What CTP pyrophosphohydrolase asks of a nanobody

The target is CTP pyrophosphohydrolase from bacteria, possibly a single domain of it: MIFVALAILEQDGRFLMQLRDDIPTILYPGVWGLFGGHLEAGESPEIGLKRELKEEINYEAPSLRYFRSYNDDNLSRYLYHVPLTVELEKLVQTEGQDLALLPPDAIRQGEYYSQKINQTRPLGKIHRQILLDFIELEL
The starting nanobody, with residues numbered in order along the chain: QVQLVESGGGLVQAGGSLRLSCAASGIDINYFRMAWYRQDPGKQRALVARIRTGGITGYDDSVKGRFTISRDNAKNTVHLQMNSLKPEDTAVYYCNAVHRYDYEEYWGQGTQVTVSS

Backbone model:
């Protein structure tokens, strides 16, 4: 069983997402997805998510609020609401092609324009569904 | 076929140093978070050190300042420099790889490190 923690990073009703690298060996390269990642052995989801956000975008999350878990056969995902309290220009992306704050309409449409690569790219299916659920239940 | 092959283990006196190597084949470690774990007999594997695709590292508190993880993406290898070794560092050390996007996970066979007093 693999455990991950993912952030619903939200600012004024918009959601921070990363555009994944174009990796030819994966099924859905170059899609918009959430920040977060793999939990280390013995690491709580809250500690692991704070570590991931610091490492991925240099963001010191001020608080985390558990939202839901989303599970597949071999993968358990802990989802947290995380307020984004800084401007995008303060973030330092270390992995991926782009980052952006996506409005709810982009989440519903399932795609968004990346200024850094000058292309529109789809949202990853499970991460899109998580955000749609959050919008319905919390906004 | 994915393989992670550890080397560089052995017997060393307390206070000494060892350098572990992990050679990867069948994956490009550029897209993987790489790590070293260690295991005492009858216990679960415990994280020693990790290194992200972007080079950011993390360490268990018991090894901070003594161990250094590094990666050479061109050679597809990961290293663990172990300095100021203690008898408590005696364990089997495992190389671990986790894909950054789909979390596909691979393990090496392990290499024994024994630190004598």
């Amino acid at each position: 069983m693999i455990f991950v923690a993912l952030a619903i990073l939200e600012q004024d009703g918009r959601f921070l997402m990363q555009l994944r690298d174009d990796i030819p060996t994966i099924l859905y390269p170059g899609v918009w997805g959430l920040f977060g990642g793999h939990l280390e052995a013995g690491e709580s989801p809250e500690i692991g998510l704070k570590r991931e956000l610091k490492e991925e975008i240099n963001y010191e999350a001020p608080s985390l609020r558990y939202f839901r878990s989303y599970n597949d056969d071999n993968l358990s995902r802990y989802l947290y609401h995380v307020p984004l309290t800084v401007e995008l220009e303060k973030l330092v992306q270390t992995e991926g092609q782009d980052l952006a704050l996506l409005p709810p309409d982009a989440i519903r449409q399932g795609e968004y324009y990346s200024q850094k690569i000058n292309q529109t790219r789809p949202l990853g299916k499970i991460h899109r569904q998580i955000l749609l659920d959050f919008i319905e239940l919390e906004l | 076929q994915v393989q992670l092959v550890e080397s560089g283990g052995g017997l060393v006196q307390a206070g000494g140093s060892l350098r572990l190597s992990c050679a990867a084949s069948g994956i490009d470690i550029n897209y993987f978070r790489m790590a070293w774990y260690r295991q005492d007999p009858g216990k679960q594997r415990a994280l020693v050190a990790r290194i992200r695709t972007g080079g950011i590292t993390g360490y268990d508190d018991s090894v901070k300042g003594r161990f250094t993880i590094s990666r050479d993406n061109a050679k597809n290898t990961v290293h663990l420099q172990m300095n100021s070794l203690k008898p408590e560092d005696t364990a089997v050390y495992y190389c671990n790889a986790v894909h950054r996007y789909d979390y596909e996970e691979y393990w090496g066979q392990g290499t024994q490190v024994t630190v004598s007093s």

Every structure here, and every effect on binding, is a computed estimate that no experiment has yet tested.

The first design makes one change, Y103I, in the binder's CDR3. In the starting nanobody, Y103 lies against the target's I2, V4, G37 and L75, a largely greasy patch. What does Y103I do to affinity for the target? It is predicted to lower it, by a large margin, so the starting nanobody remains the running best. The model no longer settles on a position for I103, so its contacts can't be read. Isoleucine is greasy too, but it has no aromatic ring, and that may be what the patch misses.

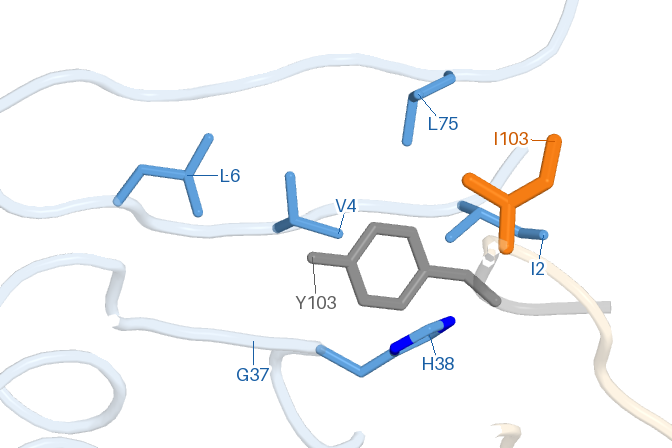
Close-up of Y103I, with the old side chain in gray, the new one in orange and the target's I2, V4, L6, G37, H38 and L75 in blue. The close-ups each come from a single predicted structure, whose polar contacts are dashed; the text counts only contacts that most of the models share.

Next comes R33K, in CDR1. The binder's R33 forms a salt bridge with the target's E40. Is R33K expected to increase the affinity of the binder for the target? Yes, an increase is expected, and K33 is carried forward in the running best. K33 keeps the salt bridge with E40 and sits close to the target's R51, a like charge. Keeping the positive charge explains why the change is tolerated, but the contacts don't show why it should be an improvement.

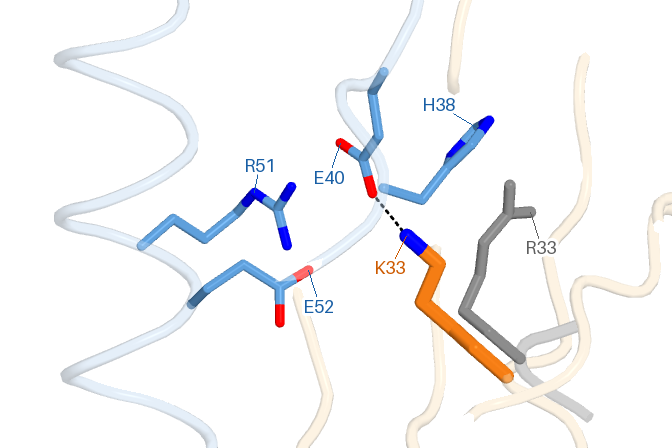
Close-up of R33K with the target's H38, E40, R51 and E52.

Three changes now arrive together: G54D/Y101L/Y103F. G54, in CDR2, only grazes the target's T94 and E95. Y101, in CDR3, rests on R20, D21 and I23, and hydrogen-bonds to D21 at both its side chain and its backbone. Y103 covers V4, G37 and L75. After G54D/Y101L/Y103F, how well does this binder bind? Probably far less well than before, so the running best stands. None of the three new residues has a dependable modeled position. Leucine can't make the hydrogen bonds that Y101 made, and D54 would bring a negative charge near E95; either could contribute, but the design can't say which change does the harm.

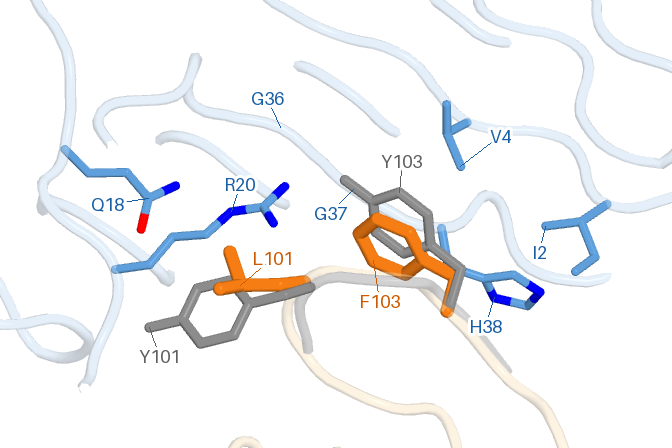
Close-up of Y103F and Y101L, the variant laid onto the earlier design's pose, with the target's I2, V4, Q18, R20, G36, G37 and H38.

Position 103 returns alone, as Y103S. The tyrosine being replaced still sits against the target's V4, G37 and L75. How would Y103S change the interaction with the target? It would be expected to weaken it greatly, and the running best is kept. S103 makes only a faint contact with I2. A small, polar side chain is probably a poor cover for a greasy surface.

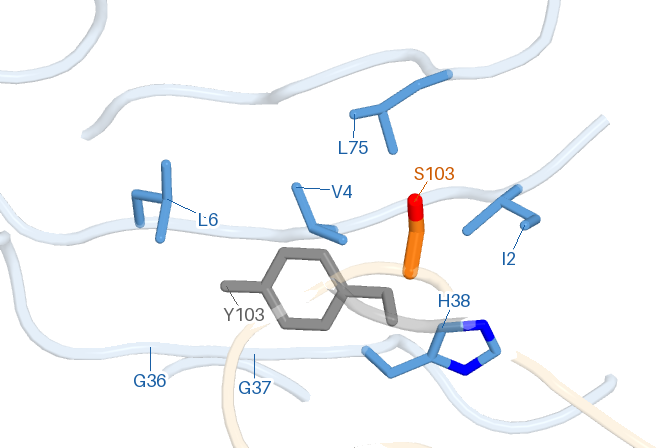
Close-up of Y103S with the target's I2, V4, L6, G36, G37, H38 and L75.

The next design is E105R, near the end of CDR3. E105 has only a marginal contact with the target's H38. What does E105R do to affinity for the target? The prediction is a large drop, and E105 stays in the running best. Yet R105 gains a hydrogen bond to H38. The contacts therefore don't explain the loss, and a new hydrogen bond is no guarantee of a better binder.

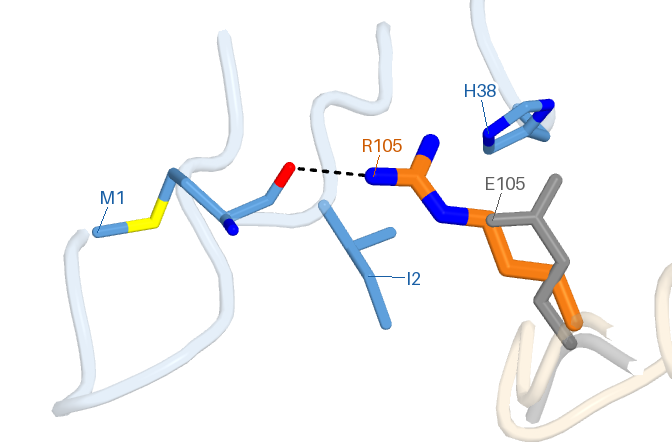
Close-up of E105R with the target's M1, I2 and H38.

Another set of three follows: T53S/G54A/D102N. T53, in CDR2, hydrogen-bonds to the target's E95; its neighbor G54 comes only lightly against T94 and E95; D102, in CDR3, has no lasting contact with the target. Is T53S/G54A/D102N expected to increase the affinity of the binder for the target? Yes, an increase is expected, and all three changes join K33 in the running best. S53 loses the hydrogen bond and just brushes E95, A54 now rests against T94, and N102 slightly touches I26. The small methyl group of A54 may help by filling space beside T94, but the three changes were never tested apart, so none can take the credit.

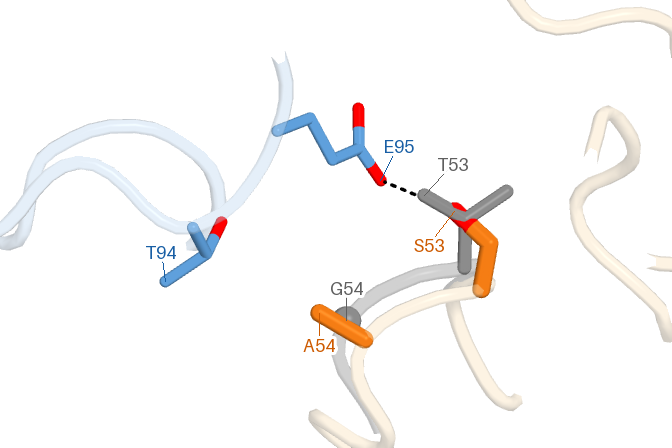
Close-up of G54A and T53S with the target's T94 and E95.

R100I, in CDR3, removes a charge. R100 forms salt bridges with the target's D21 and E95 and also lies along E95. After R100I, how well does this binder bind? Probably about as well as before, so the running best keeps R100. I100 still leans on E95, but both salt bridges are gone. Elsewhere, the binder's Y31 comes to rest on D21, and Y101 adds a hydrogen bond to the backbone of G96. These gains may offset the lost charge pairs.

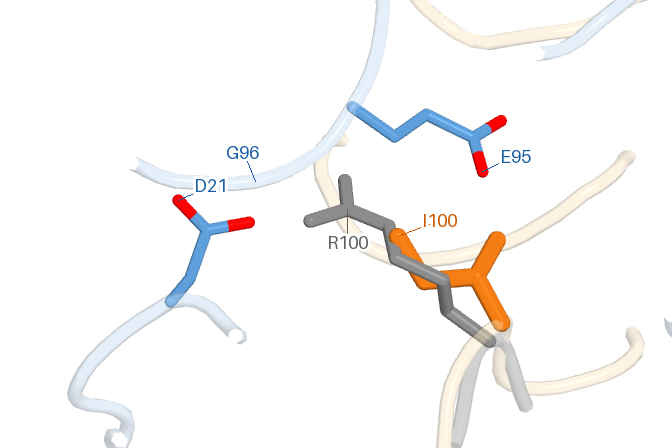
Close-up of R100I with the target's D21, E95 and G96.

The next design changes three loops at once: Y31D/R52P/V98T. Y31, in CDR1, sits on the target's I23. R52, in CDR2, forms salt bridges with E52, E55, E56 and E95 and lies against E55, despite being near the like-charged R51. V98, in CDR3, rests on H38. How would Y31D/R52P/V98T change the interaction with the target? It would be expected to weaken it severely, and the running best is unchanged. The model gives no reliable placement for any of the three new residues. Proline has no charge to offer the four glutamates around R52, which is a plausible cause, though the other two changes may share the blame.

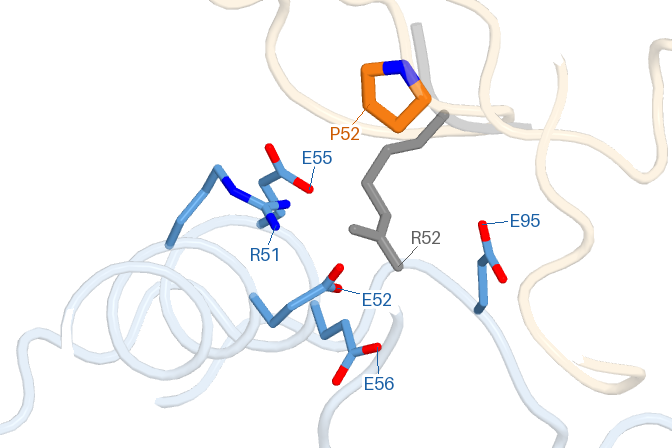
Close-up of R52P with the target's R51, E52, E55, E56 and E95.

R52H/S53R/I56L stays within CDR2. R52 still pairs with the target's E52, E55, E56 and E95; S53 has only a slight contact with E95; I56 rests on E55 and T94. What does R52H/S53R/I56L do to affinity for the target? It is predicted to lower it by a wide margin, leaving the running best in place. H52 hydrogen-bonds to E95 and lies against it, while R53 forms salt bridges with D21 and E95. L56 keeps E55 but loses T94. Elsewhere, K33 gains a salt bridge with E52 and R100 gains one with E56, while R100 loses its pairing with D21 and L47 its contact with E40. One reading is that positive charge at 53 doesn't replace the arginine at 52, but the changes were made together.

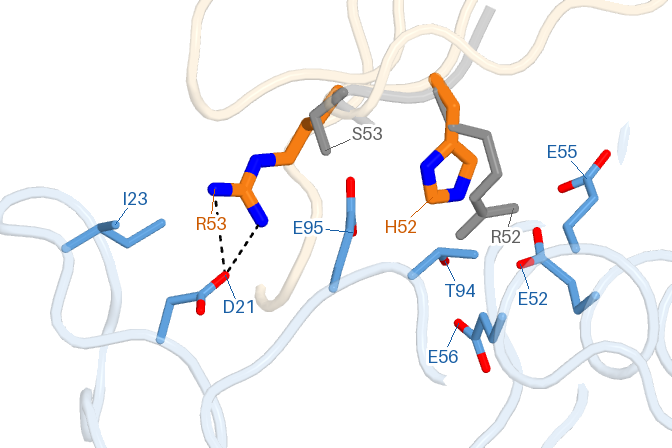
Close-up of R52H and S53R with the target's D21, I23, E52, E55, E56, T94 and E95.

R52F tests position 52 by itself, giving up the same four salt-bridge partners: the target's E52, E55, E56 and E95. Is R52F expected to increase the affinity of the binder for the target? No; a large decrease is expected, and R52 stays. F52 has no position the model can vouch for. A greasy, uncharged ring probably can't satisfy a cluster of glutamates.

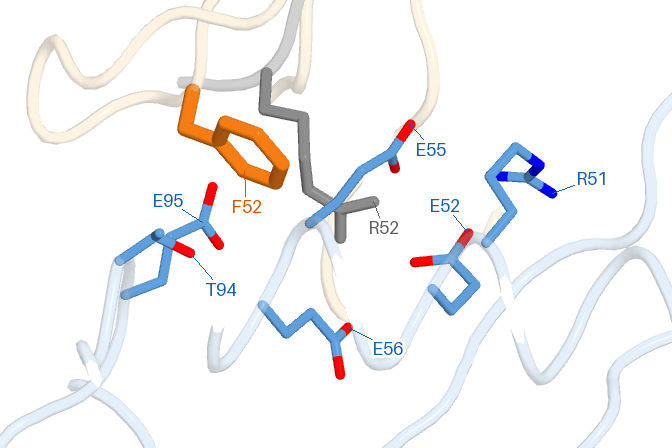
Close-up of R52F with the target's R51, E52, E55, E56, T94 and E95.

I29F lies in CDR1, at a residue with no lasting contact with the target. After I29F, how well does this binder bind? Probably better than before, so F29 enters the running best alongside K33, S53, A54 and N102. F29 doesn't touch the target steadily either. The one recorded gain is at the binder's Y31, which now rests on D21 as well as I23. The larger aromatic side chain may act indirectly, through the shape of its loop, but the contacts alone don't establish that.

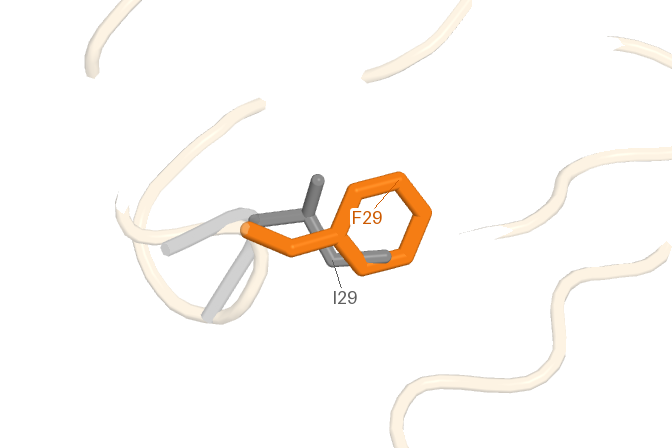
Close-up of I29F, where no target residue is close enough to be drawn.

R50L, in CDR2, replaces an arginine that forms salt bridges with the target's E40 and E55, and lies against E40 and the like-charged R51. How would R50L change the interaction with the target? It would be expected to weaken it greatly, so the running best keeps R50. L50 has only faint contact with E40 and E55, and the binder's R52 adds some contact with E95. Leucine has no charge to pair with the two acids, which likely outweighs that gain.

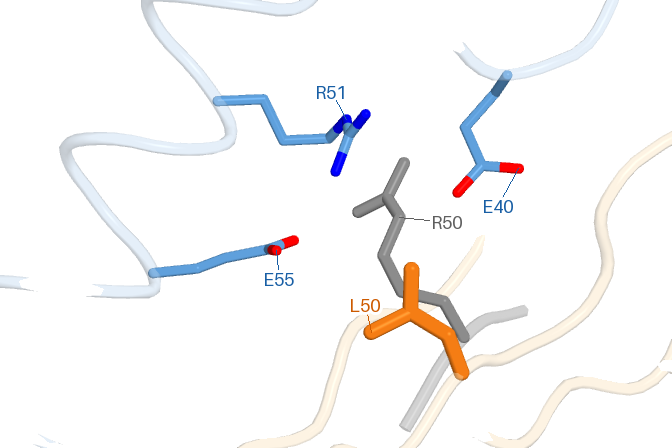
Close-up of R50L with the target's E40, R51 and E55.

R52Q offers a polar but neutral side chain where R52 pairs with the target's E52, E55, E56 and E95. What does R52Q do to affinity for the target? A large loss is predicted, and the running best stands. Q52 hydrogen-bonds to E55 and rests on it, but the salt bridges are gone. Polarity without positive charge seems not to be enough here.

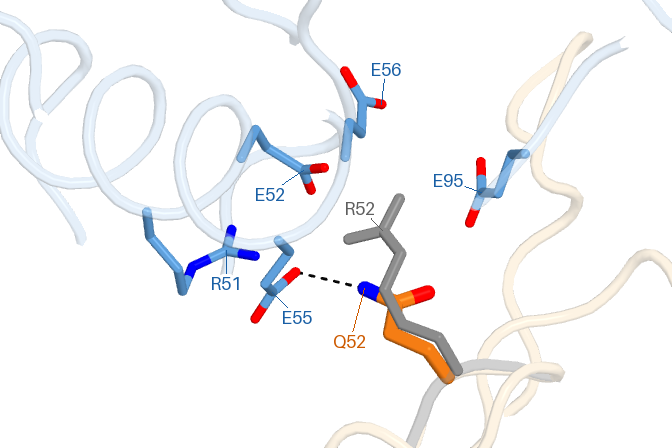
Close-up of R52Q with the target's R51, E52, E55, E56 and E95.

In Y31P, the CDR1 tyrosine that lies on the target's D21 and I23 gives way to proline. Is Y31P expected to increase the affinity of the binder for the target? No; a decrease is expected, and Y31 is retained. P31 still meets I23 but no longer D21. The smaller side chain, without an aromatic ring, probably covers less of the surface.

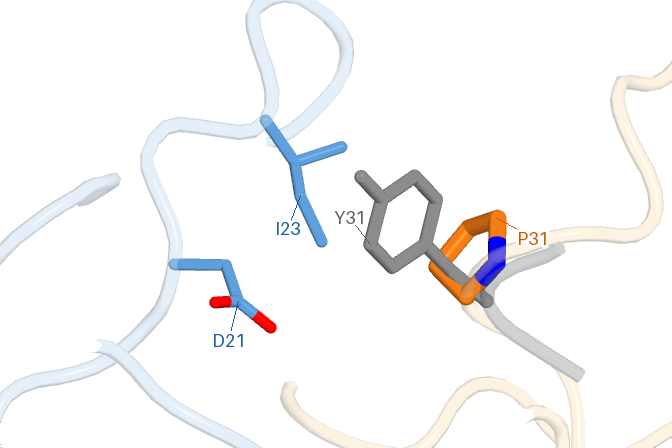
Close-up of Y31P with the target's D21 and I23.

Y103L revisits the CDR3 tyrosine, which now rests on the target's I2, V4 and G37. After Y103L, how well does this binder bind? Probably less well than before, so the running best keeps Y103. L103 holds on to I2 and V4 but loses G37. Meanwhile N102 gains hydrogen bonds to the backbone of T25 and L27, and contact with I26. Those gains don't appear to make up for the missing aromatic ring.

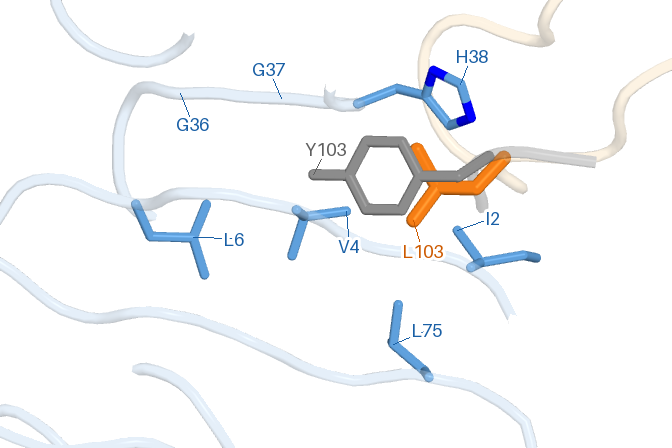
Close-up of Y103L with the target's I2, V4, L6, G36, G37, H38 and L75.

Y31V/R50I/H99Y combines two familiar positions with a new one. Y31 lies on the target's D21 and I23; R50 pairs with E40 and E55; H99, in CDR3, lightly touches I26. How would Y31V/R50I/H99Y change the interaction with the target? It would be expected to weaken it markedly, and the running best is unaltered. No new residue has a trustworthy placement. Losing the charge at 50 is a likely contributor, since R50L alone was also predicted to be far worse, but the shares of the other two changes are unknown.

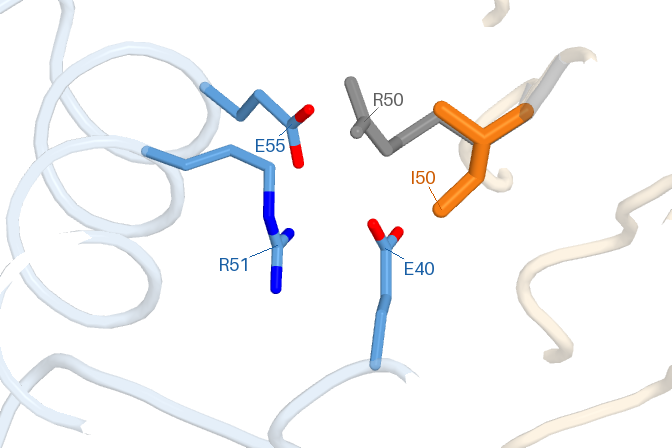
Close-up of R50I, the variant laid onto the earlier design's pose, with the target's E40, R51 and E55.

Y101V changes the CDR3 tyrosine that rests on the target's R20, D21 and I26 and hydrogen-bonds to D21 at both side chain and backbone. What does Y101V do to affinity for the target? It is predicted to lower it, so Y101 stays. V101 lies against R20, I23 and I26, but both hydrogen bonds disappear, and Y31 loses its contact with D21. Valine's side chain can't hydrogen-bond, so greasy contact alone probably falls short.

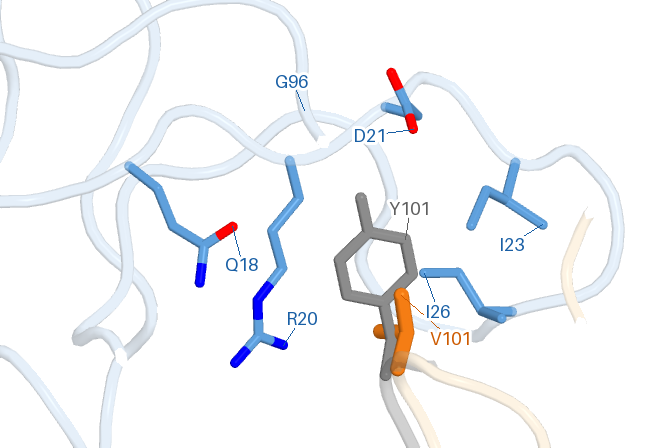
Close-up of Y101V with the target's Q18, R20, D21, I23, I26 and G96.

The overall best is therefore the design that added I29F. It carries I29F/R33K/T53S/G54A/D102N relative to the start, and is predicted to bind far better than the starting nanobody: QVQLVESGGGLVQAGGSLRLSCAASGIDFNYFKMAWYRQDPGKQRALVARIRSAGITGYDDSVKGRFTISRDNAKNTVHLQMNSLKPEDTAVYYCNAVHRYNYEEYWGQGTQVTVSS

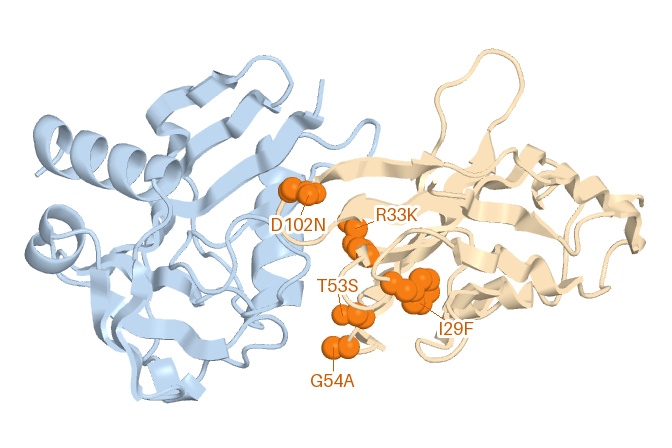
The whole final complex, with the target in pale blue, the binder in pale orange and the side chains that differ from the start as orange spheres.

What, then, does this target want from a binder? Above all, the predictions favor positive charge from CDR2 against its acidic patch. R52 faces E52, E55, E56 and E95, and neither a neutral polar nor an aromatic replacement is predicted to serve; histidine and proline also appear in failing designs, though only in combinations. R50 faces E40 and E55, and loses badly when leucine replaces it. Lysine was not tried at either position. At 33, where the partner is E40, lysine is favored over arginine.

The second need is tyrosine in CDR3. At 103, against I2, V4 and G37, isoleucine, serine and leucine each do worse alone; phenylalanine was tried only in a failing combination, so the value of the hydroxyl is unsettled. At 101, the predictions favor a side chain that can both rest on the surface and hydrogen-bond to D21. Y31 in CDR1 also looks worth keeping for its contact with I23 and D21.

Not every contact matters equally. R100 can lose its salt bridges at little predicted cost, while E105 is best left alone for reasons the contacts don't reveal. The small changes at 53, 54 and 102 are favored as a set, and phenylalanine at 29 is favored without touching the target. The main things to avoid are removing the charge at 50 or 52, replacing the tyrosines at 101 or 103 with smaller aliphatic residues, and trusting one new hydrogen bond to signal a better design.